Mutating a minibinder against a CULT domain-containing protein

The target was a CULT domain-containing protein from Oceanidesulfovibrio.

Target sequence: MTFDDQPCAHLRQLLEDADTPTAPPLDDVDYEDETETSDSGGNILRCRSCGHAITKASFRTQKGGRHCHVFCNPSGIVFEIGIFSAAPGAALTGQPSSEFTWFPEHSWRIAVCGSCLVHLGWIWSGPAGMFYGLVLNMLVEDS

Starting binder sequence: QIYRVRLTLKDGSEVVVDIDADKQPESGVLSDEADYVSKSDGKRRNLLVVLNPEKRVASAFLLGGPANRPLTREEIDSMKVEIEELQ

The predicted pose of the binder on its target:
């Protein structure tokens, strides 16, 4: 499957038709199913490539009324991102840019795994503050 | 201290990025950019190289214009990191 190399036009039509988040609203606390060691604030989300702790379920938040966003960059690469208020395990790199920003009035910087440096997404900074958009298929949530 | 990163791409392009660690004191993650001309299409491109010298890992991104993306492993032939003395 060449999903990651397909032109944006195809996926934009899917995005325009789909307004449902990737998962049903999470009850961030499942009291009956706490067999995993979780920090305060829900499950840890780790870098898929190296297992480094990146963020937590409690840092999930929304932009534009939804957590999950699907965007295509100018090269035709599709990213499904989740919005997070914090990502302590990520490192920011590159210079701030507004080129092709997906969020009006926000500039972005590249966010990488702080350990293995794989691309995890971006931080967006604007008048109301900042948020992370992390590529969901690059994260693995502890269960 | 200067880290010289020599990147060779599968298309035969060669890029050298010099990263001055003294300009980046915040974390163990260092980065800098360099331009090169792609051998596959002759276009000028901008490459961001990111290093973690403590963990001995590196990554690279194509920047500039409409095409910001990470380089894939299939595009990279080699990446070599050397410490350069300036004196």

All structures here were computed, and every effect on binding is a prediction that no experiment has tested.

The first candidate changed the binder's valine 29 to phenylalanine, at a loop position that rested against the target's Ala91 and Leu117. It ranked far below the starting design, which remained the parent. No reliable bound arrangement emerged, so there were no contacts to explain the result.

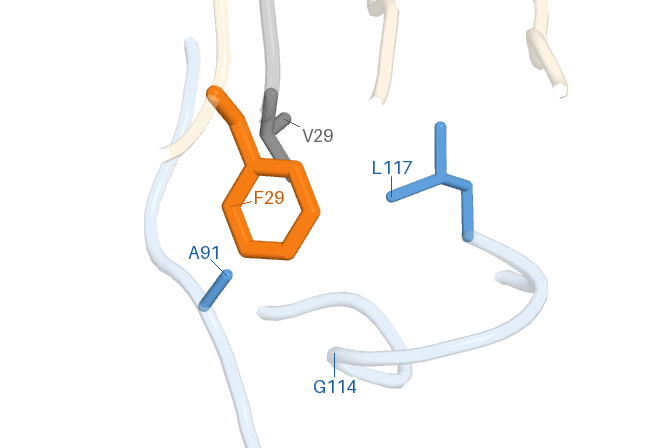
Valine 29 to phenylalanine near Ala91, Gly114 and Leu117, with the old side chain in gray, the new one in orange and target residues in blue. These views use one predicted model apiece and draw its polar contacts as dashes; the text follows the consensus of the predictions, so the two can differ.

Next came serine 31 to aspartate in the binder's third strand, where the serine hydrogen-bonded to target Thr93. The modelled interface improved greatly, and this became the parent. The binder shifted, with aspartate holding Thr93 and also bonding to the backbone of target Gly94. A carboxylate can accept hydrogen bonds from a hydroxyl and a backbone amide together, which probably suited this spot.

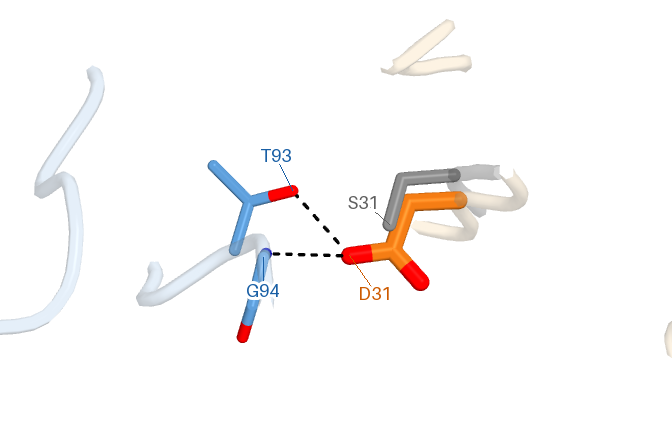
Serine 31 to aspartate, with target Thr93 and Gly94.

Valine 50 to leucine was paired with asparagine 68 to serine. The valine, in the fourth strand, contacted target Thr93 and Leu117, while the loop asparagine grazed Trp108 and Ile110. This candidate ranked higher, and both mutations were kept. Leucine additionally reached target Val112, whereas serine only brushed Ile110. Fuller hydrophobic packing was a plausible cause, though neither mutation was tried alone.

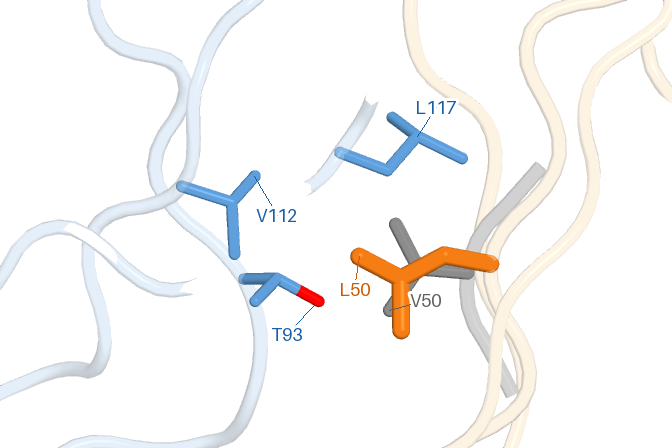
Valine 50 to leucine, with target Thr93, Val112 and Leu117.

In the fifth strand, phenylalanine 61 to leucine replaced a ring lying against the target's Ile110, Val112 and His119. The modelled interface deteriorated, and the parent stayed. The pose moved, and leucine retained only His119, suggesting that the broad ring was needed to cover the hydrophobic residues beside it.

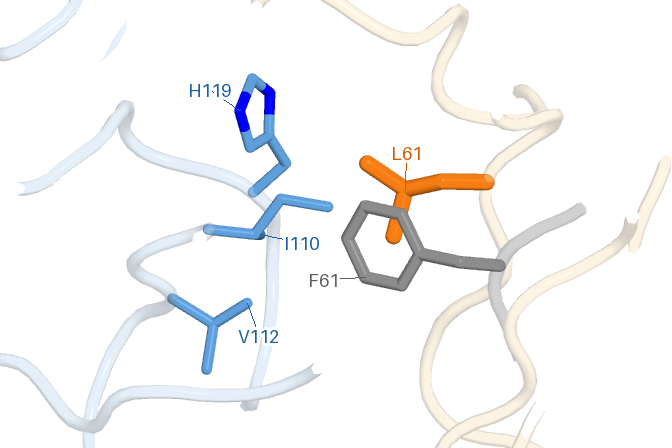
Phenylalanine 61 to leucine, with target Ile110, Val112 and His119.

Another candidate combined leucine 51 to isoleucine with alanine 67 to phenylalanine. The strand leucine had marginal contact with target Leu117, as did the loop alanine with Asn73, Pro74 and Ser75. The ranking was essentially unchanged, and neither mutation was kept. Isoleucine stayed peripheral, while phenylalanine settled against Pro74 and Ser75 with no evident benefit.

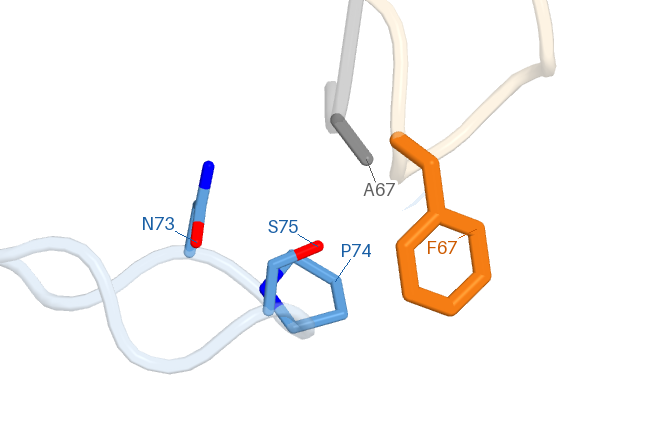
Alanine 67 to phenylalanine, with target Asn73, Pro74 and Ser75.

Valine 29 to leucine altered a residue that now touched the target's Ala91, Gly114 and Leu117. It ranked much lower and was dropped. Leucine kept only Leu117, and the binder's Asp31 lost its bond to target Gly94. The differently branched side chain may have fitted poorly and disturbed its neighbours.

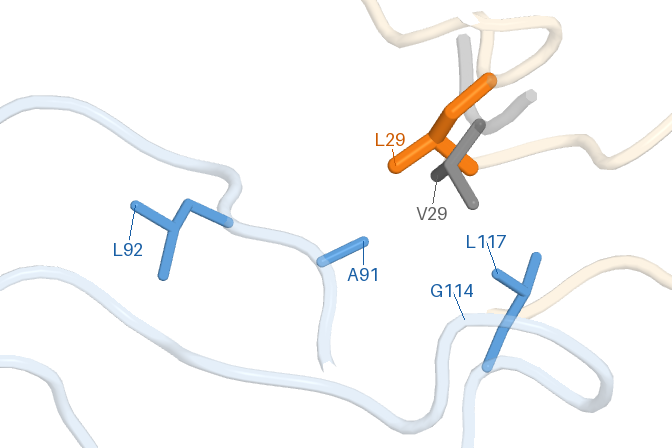
Valine 29 to leucine, with target Ala91, Leu92, Gly114 and Leu117.

The binder's loop was then mutated from asparagine 52 to lysine. Asparagine had hydrogen-bonded to the backbone of target Gly114 and Ser115 and leaned on Leu117. The modelled interface deteriorated sharply, so asparagine stayed. Lysine still touched these residues but lost the Ser115 bond, and binder Val29 came away from Gly114. A long, charged side chain was perhaps awkward so close to the target's backbone.

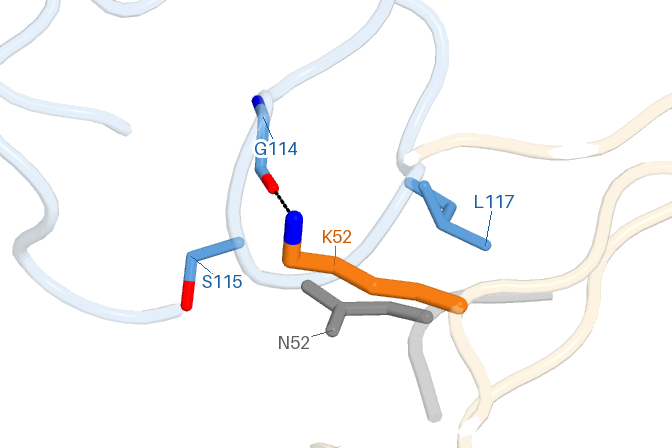
Asparagine 52 to lysine, with target Gly114, Ser115 and Leu117.

Two loop mutations followed, valine 57 to phenylalanine and alanine 67 to glutamine. The valine sat against target Cys116 and Leu117, and the alanine skimmed Asn73, Pro74 and Ser75. The pair ranked lower and was set aside. Phenylalanine kept the same partners, and glutamine only grazed Asn73, Pro74 and Trp102, leaving the decline unexplained.

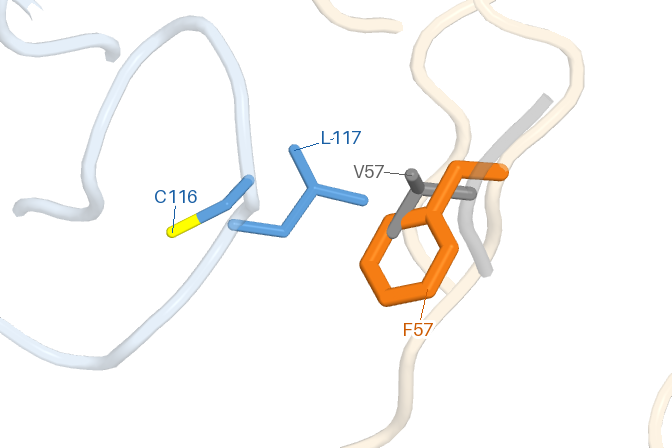
Valine 57 to phenylalanine, with target Cys116 and Leu117.

Leucine 48 to asparagine came with alanine 67 to glycine. In the fourth strand, leucine covered target Thr93 and Gly94, while the alanine lay lightly by Asn73, Pro74 and Ser75. The modelled interface deteriorated, and the parent was retained. Asparagine hydrogen-bonded to Thr93 and the glycine backbone to Asn73, but binder Val29 lost its packing. The new polar contacts apparently did not repay the lost nonpolar ones.

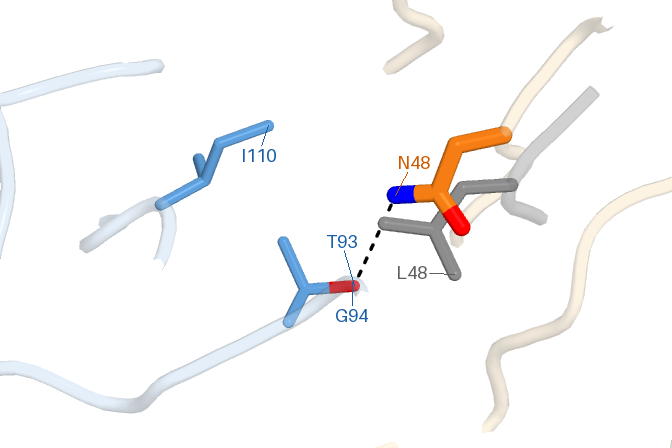
Leucine 48 to asparagine, with target Thr93, Gly94 and Ile110.

The next candidate carried glutamate 33 to methionine and leucine 48 to methionine. These strand residues had, respectively, brushed target Gln95 and rested on Thr93 and Gly94. It ranked far lower and went no further. Met33 found no stable partner, and Met48 touched only Gly94. Lost packing on Thr93 may have contributed, but the two effects could not be separated.

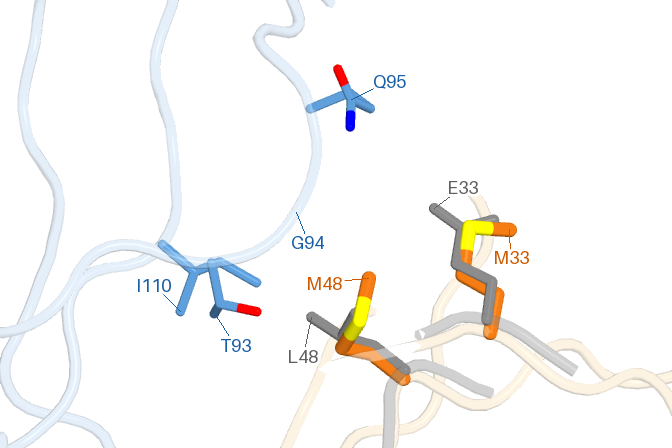
Leucine 48 to methionine and glutamate 33 to methionine, with target Thr93, Gly94, Gln95 and Ile110.

Leucine 50 to phenylalanine changed the side chain lying among the target's Thr93, Val112 and Leu117. The ranking fell steeply, and leucine was retained. The model gave no dependable placement of the binder, possibly because a rigid ring was too bulky for this space.

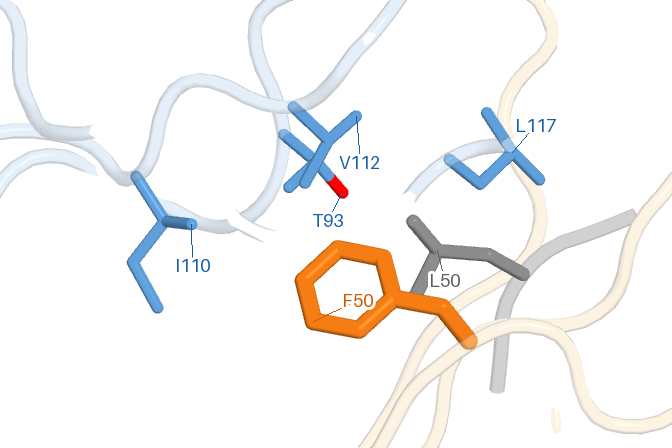
Leucine 50 to phenylalanine, with target Thr93, Ile110, Val112 and Leu117.

Leucine 48 to asparagine was then combined with proline 66 to asparagine. The leucine contacted target Thr93 and Gly94, and the loop proline nestled against Pro74, Glu99, Phe100 and Trp108. This candidate ranked below the parent and was discarded. Asn48 again traded packing for a bond to Thr93, while Asn66 kept only Pro74 and Phe100. Reduced nonpolar contact at either site, or a looser loop, could have been responsible.

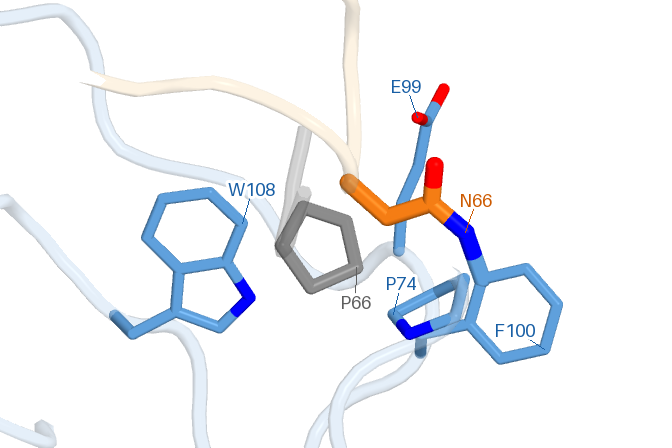
Proline 66 to asparagine, with target Pro74, Glu99, Phe100 and Trp108.

Aspartate 31 to serine restored the starting residue where aspartate bonded to target Thr93 and the Gly94 backbone. The modelled interface deteriorated, so aspartate remained. Serine made only faint contact with Thr93, supporting the inference that the carboxylate's hydrogen bonds helped this parent.

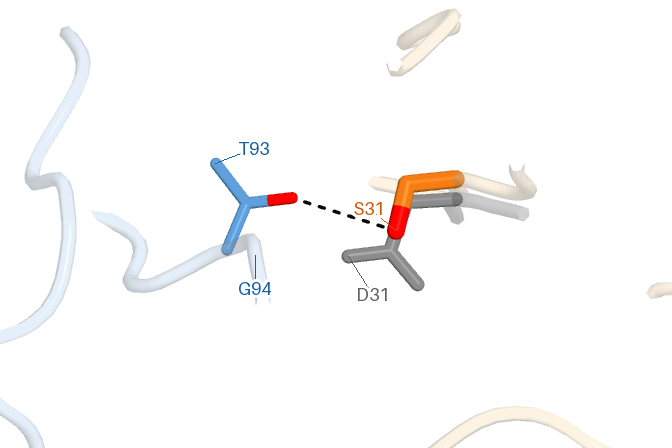
Aspartate 31 to serine, with target Thr93 and Gly94.

Aspartate 31 to histidine was tried with alanine 67 to leucine, replacing the partner of target Thr93 and Gly94 and the slight contact with Asn73, Pro74 and Ser75. The result ranked much lower, and neither was adopted. In a shifted pose, histidine scarcely reached Thr93 and leucine lay against target Trp102. Losing the aspartate's bonds probably mattered, although the leucine could also have displaced the binder.

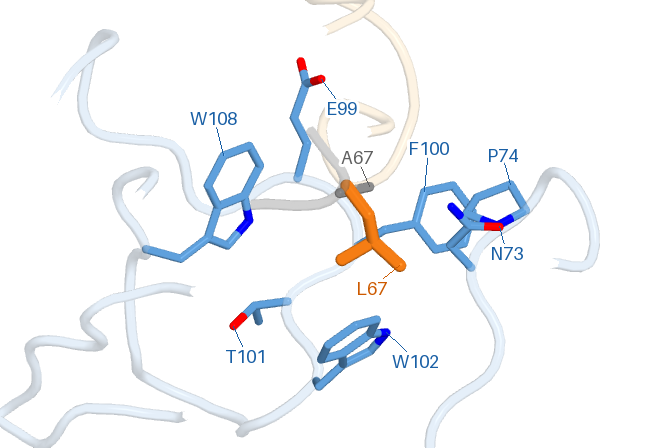
Alanine 67 to leucine, with the old binder laid onto the new pose, near target Asn73, Pro74, Phe100, Trp102 and Trp108.

Valine 29 to phenylalanine was tried on the current parent, where valine touched target Ala91, Gly114 and Leu117. The modelled interface improved, making this the new parent. Phenylalanine lay against Ala91 and Leu117, and the binder moved. Its Ser59 bonded to the target's Leu117 backbone and its Pro66 backbone to Ser75, while Asp31 released Gly94 and Asn52 lost its bonds to Gly114 and Ser115. Since this mutation had ranked far lower in the starting design, the ring probably depended on one or more of Asp31, Leu50 and Ser68.

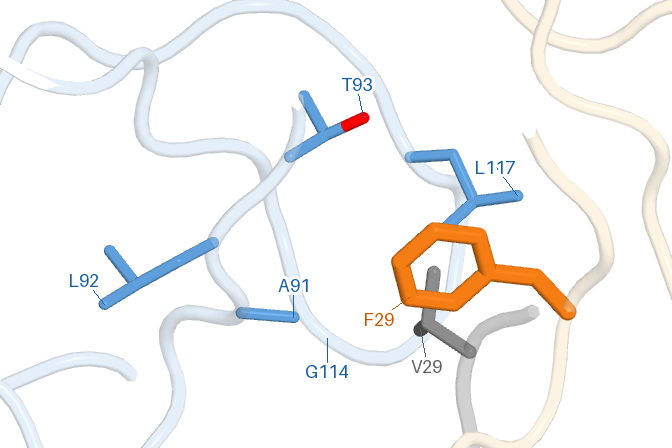
Valine 29 to phenylalanine, with target Ala91, Leu92, Thr93, Gly114 and Leu117.

Phenylalanine 29 to methionine was joined by asparagine 52 to serine. The ring contacted target Ala91 and Leu117, which the asparagine now only skimmed. The candidate ranked lower and was not kept. Methionine lost Ala91, serine remained marginal, and binder Ser59 no longer packed against Leu117. Leucine at 29 had also missed Ala91, hinting that this contact mattered, though the serine's share was unknown.

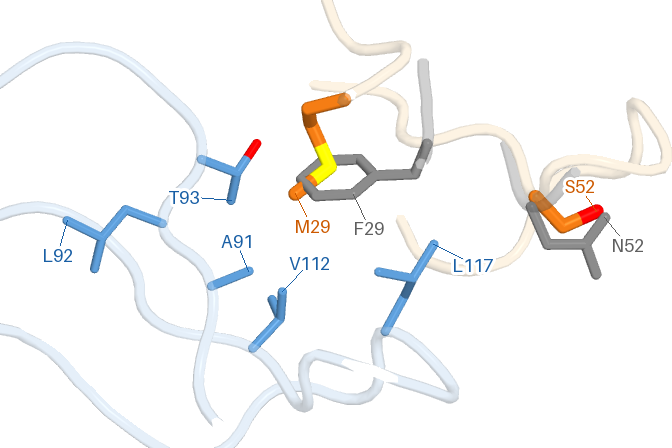
Phenylalanine 29 to methionine and asparagine 52 to serine, with target Ala91, Leu92, Thr93, Val112 and Leu117.

Leucine 50 to alanine shortened the side chain that met target Thr93, Val112 and Leu117. The modelled interface deteriorated markedly, and the parent stood. Alanine hardly reached Thr93 and Leu117, and binder Pro66 lost its bonds to target Ser75. The methyl group probably left the hydrophobic patch underfilled.

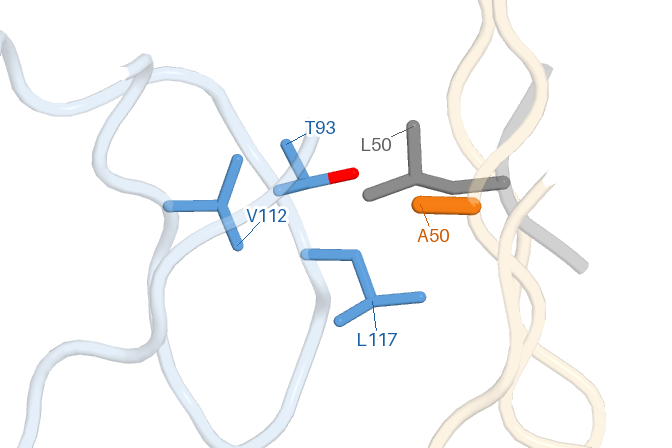
Leucine 50 to alanine, with target Thr93, Val112 and Leu117.

The best design carried valine 29 to phenylalanine, serine 31 to aspartate, valine 50 to leucine and asparagine 68 to serine. It ranked far above the start, with a confidently predicted interface.

Final binder sequence: QIYRVRLTLKDGSEVVVDIDADKQPESGFLDDEADYVSKSDGKRRNLLVLLNPEKRVASAFLLGGPASRPLTREEIDSMKVEIEELQ

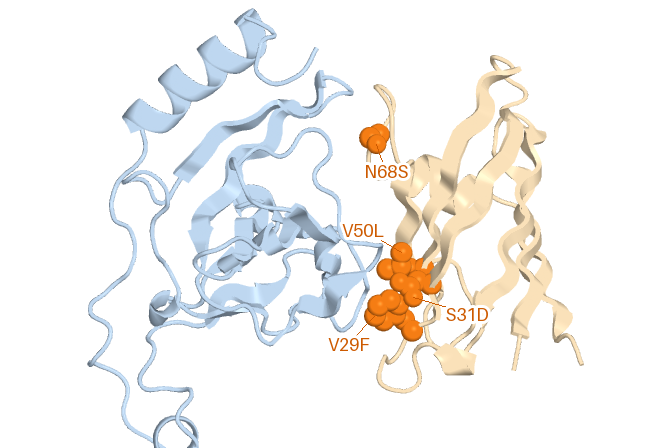
The final complex, with the target in pale blue, the binder in pale orange and side chains that differ from the start as orange spheres.

Overall, the predictions favored well-fitted hydrophobic cover of the target's Ala91, Ile110, Val112 and Leu117. On the binder, that meant a medium aliphatic side chain such as leucine at 50, an aromatic ring at 61 that also reached His119, and phenylalanine at 29 once the other mutations were present. Beside this patch they favored aspartate at 31, bonding to target Thr93, and leucine at 48 against Gly94. In the final model, binder Ser59 bonded to the target's Leu117 backbone, and the backbone of binder residues 66 to 68 bonded to Ser75, with Ser68 also reaching Asn73.

The predictions disfavored alanine or phenylalanine at 50, leucine at 29 or 61, serine at 31 and lysine at 52. Replacing Leu48 and enlarging Ala67 never helped, although both were tried only alongside other mutations. Added contacts alone did not ensure a higher rank, and the predicted value of a side chain could reverse as the rest of the binder changed.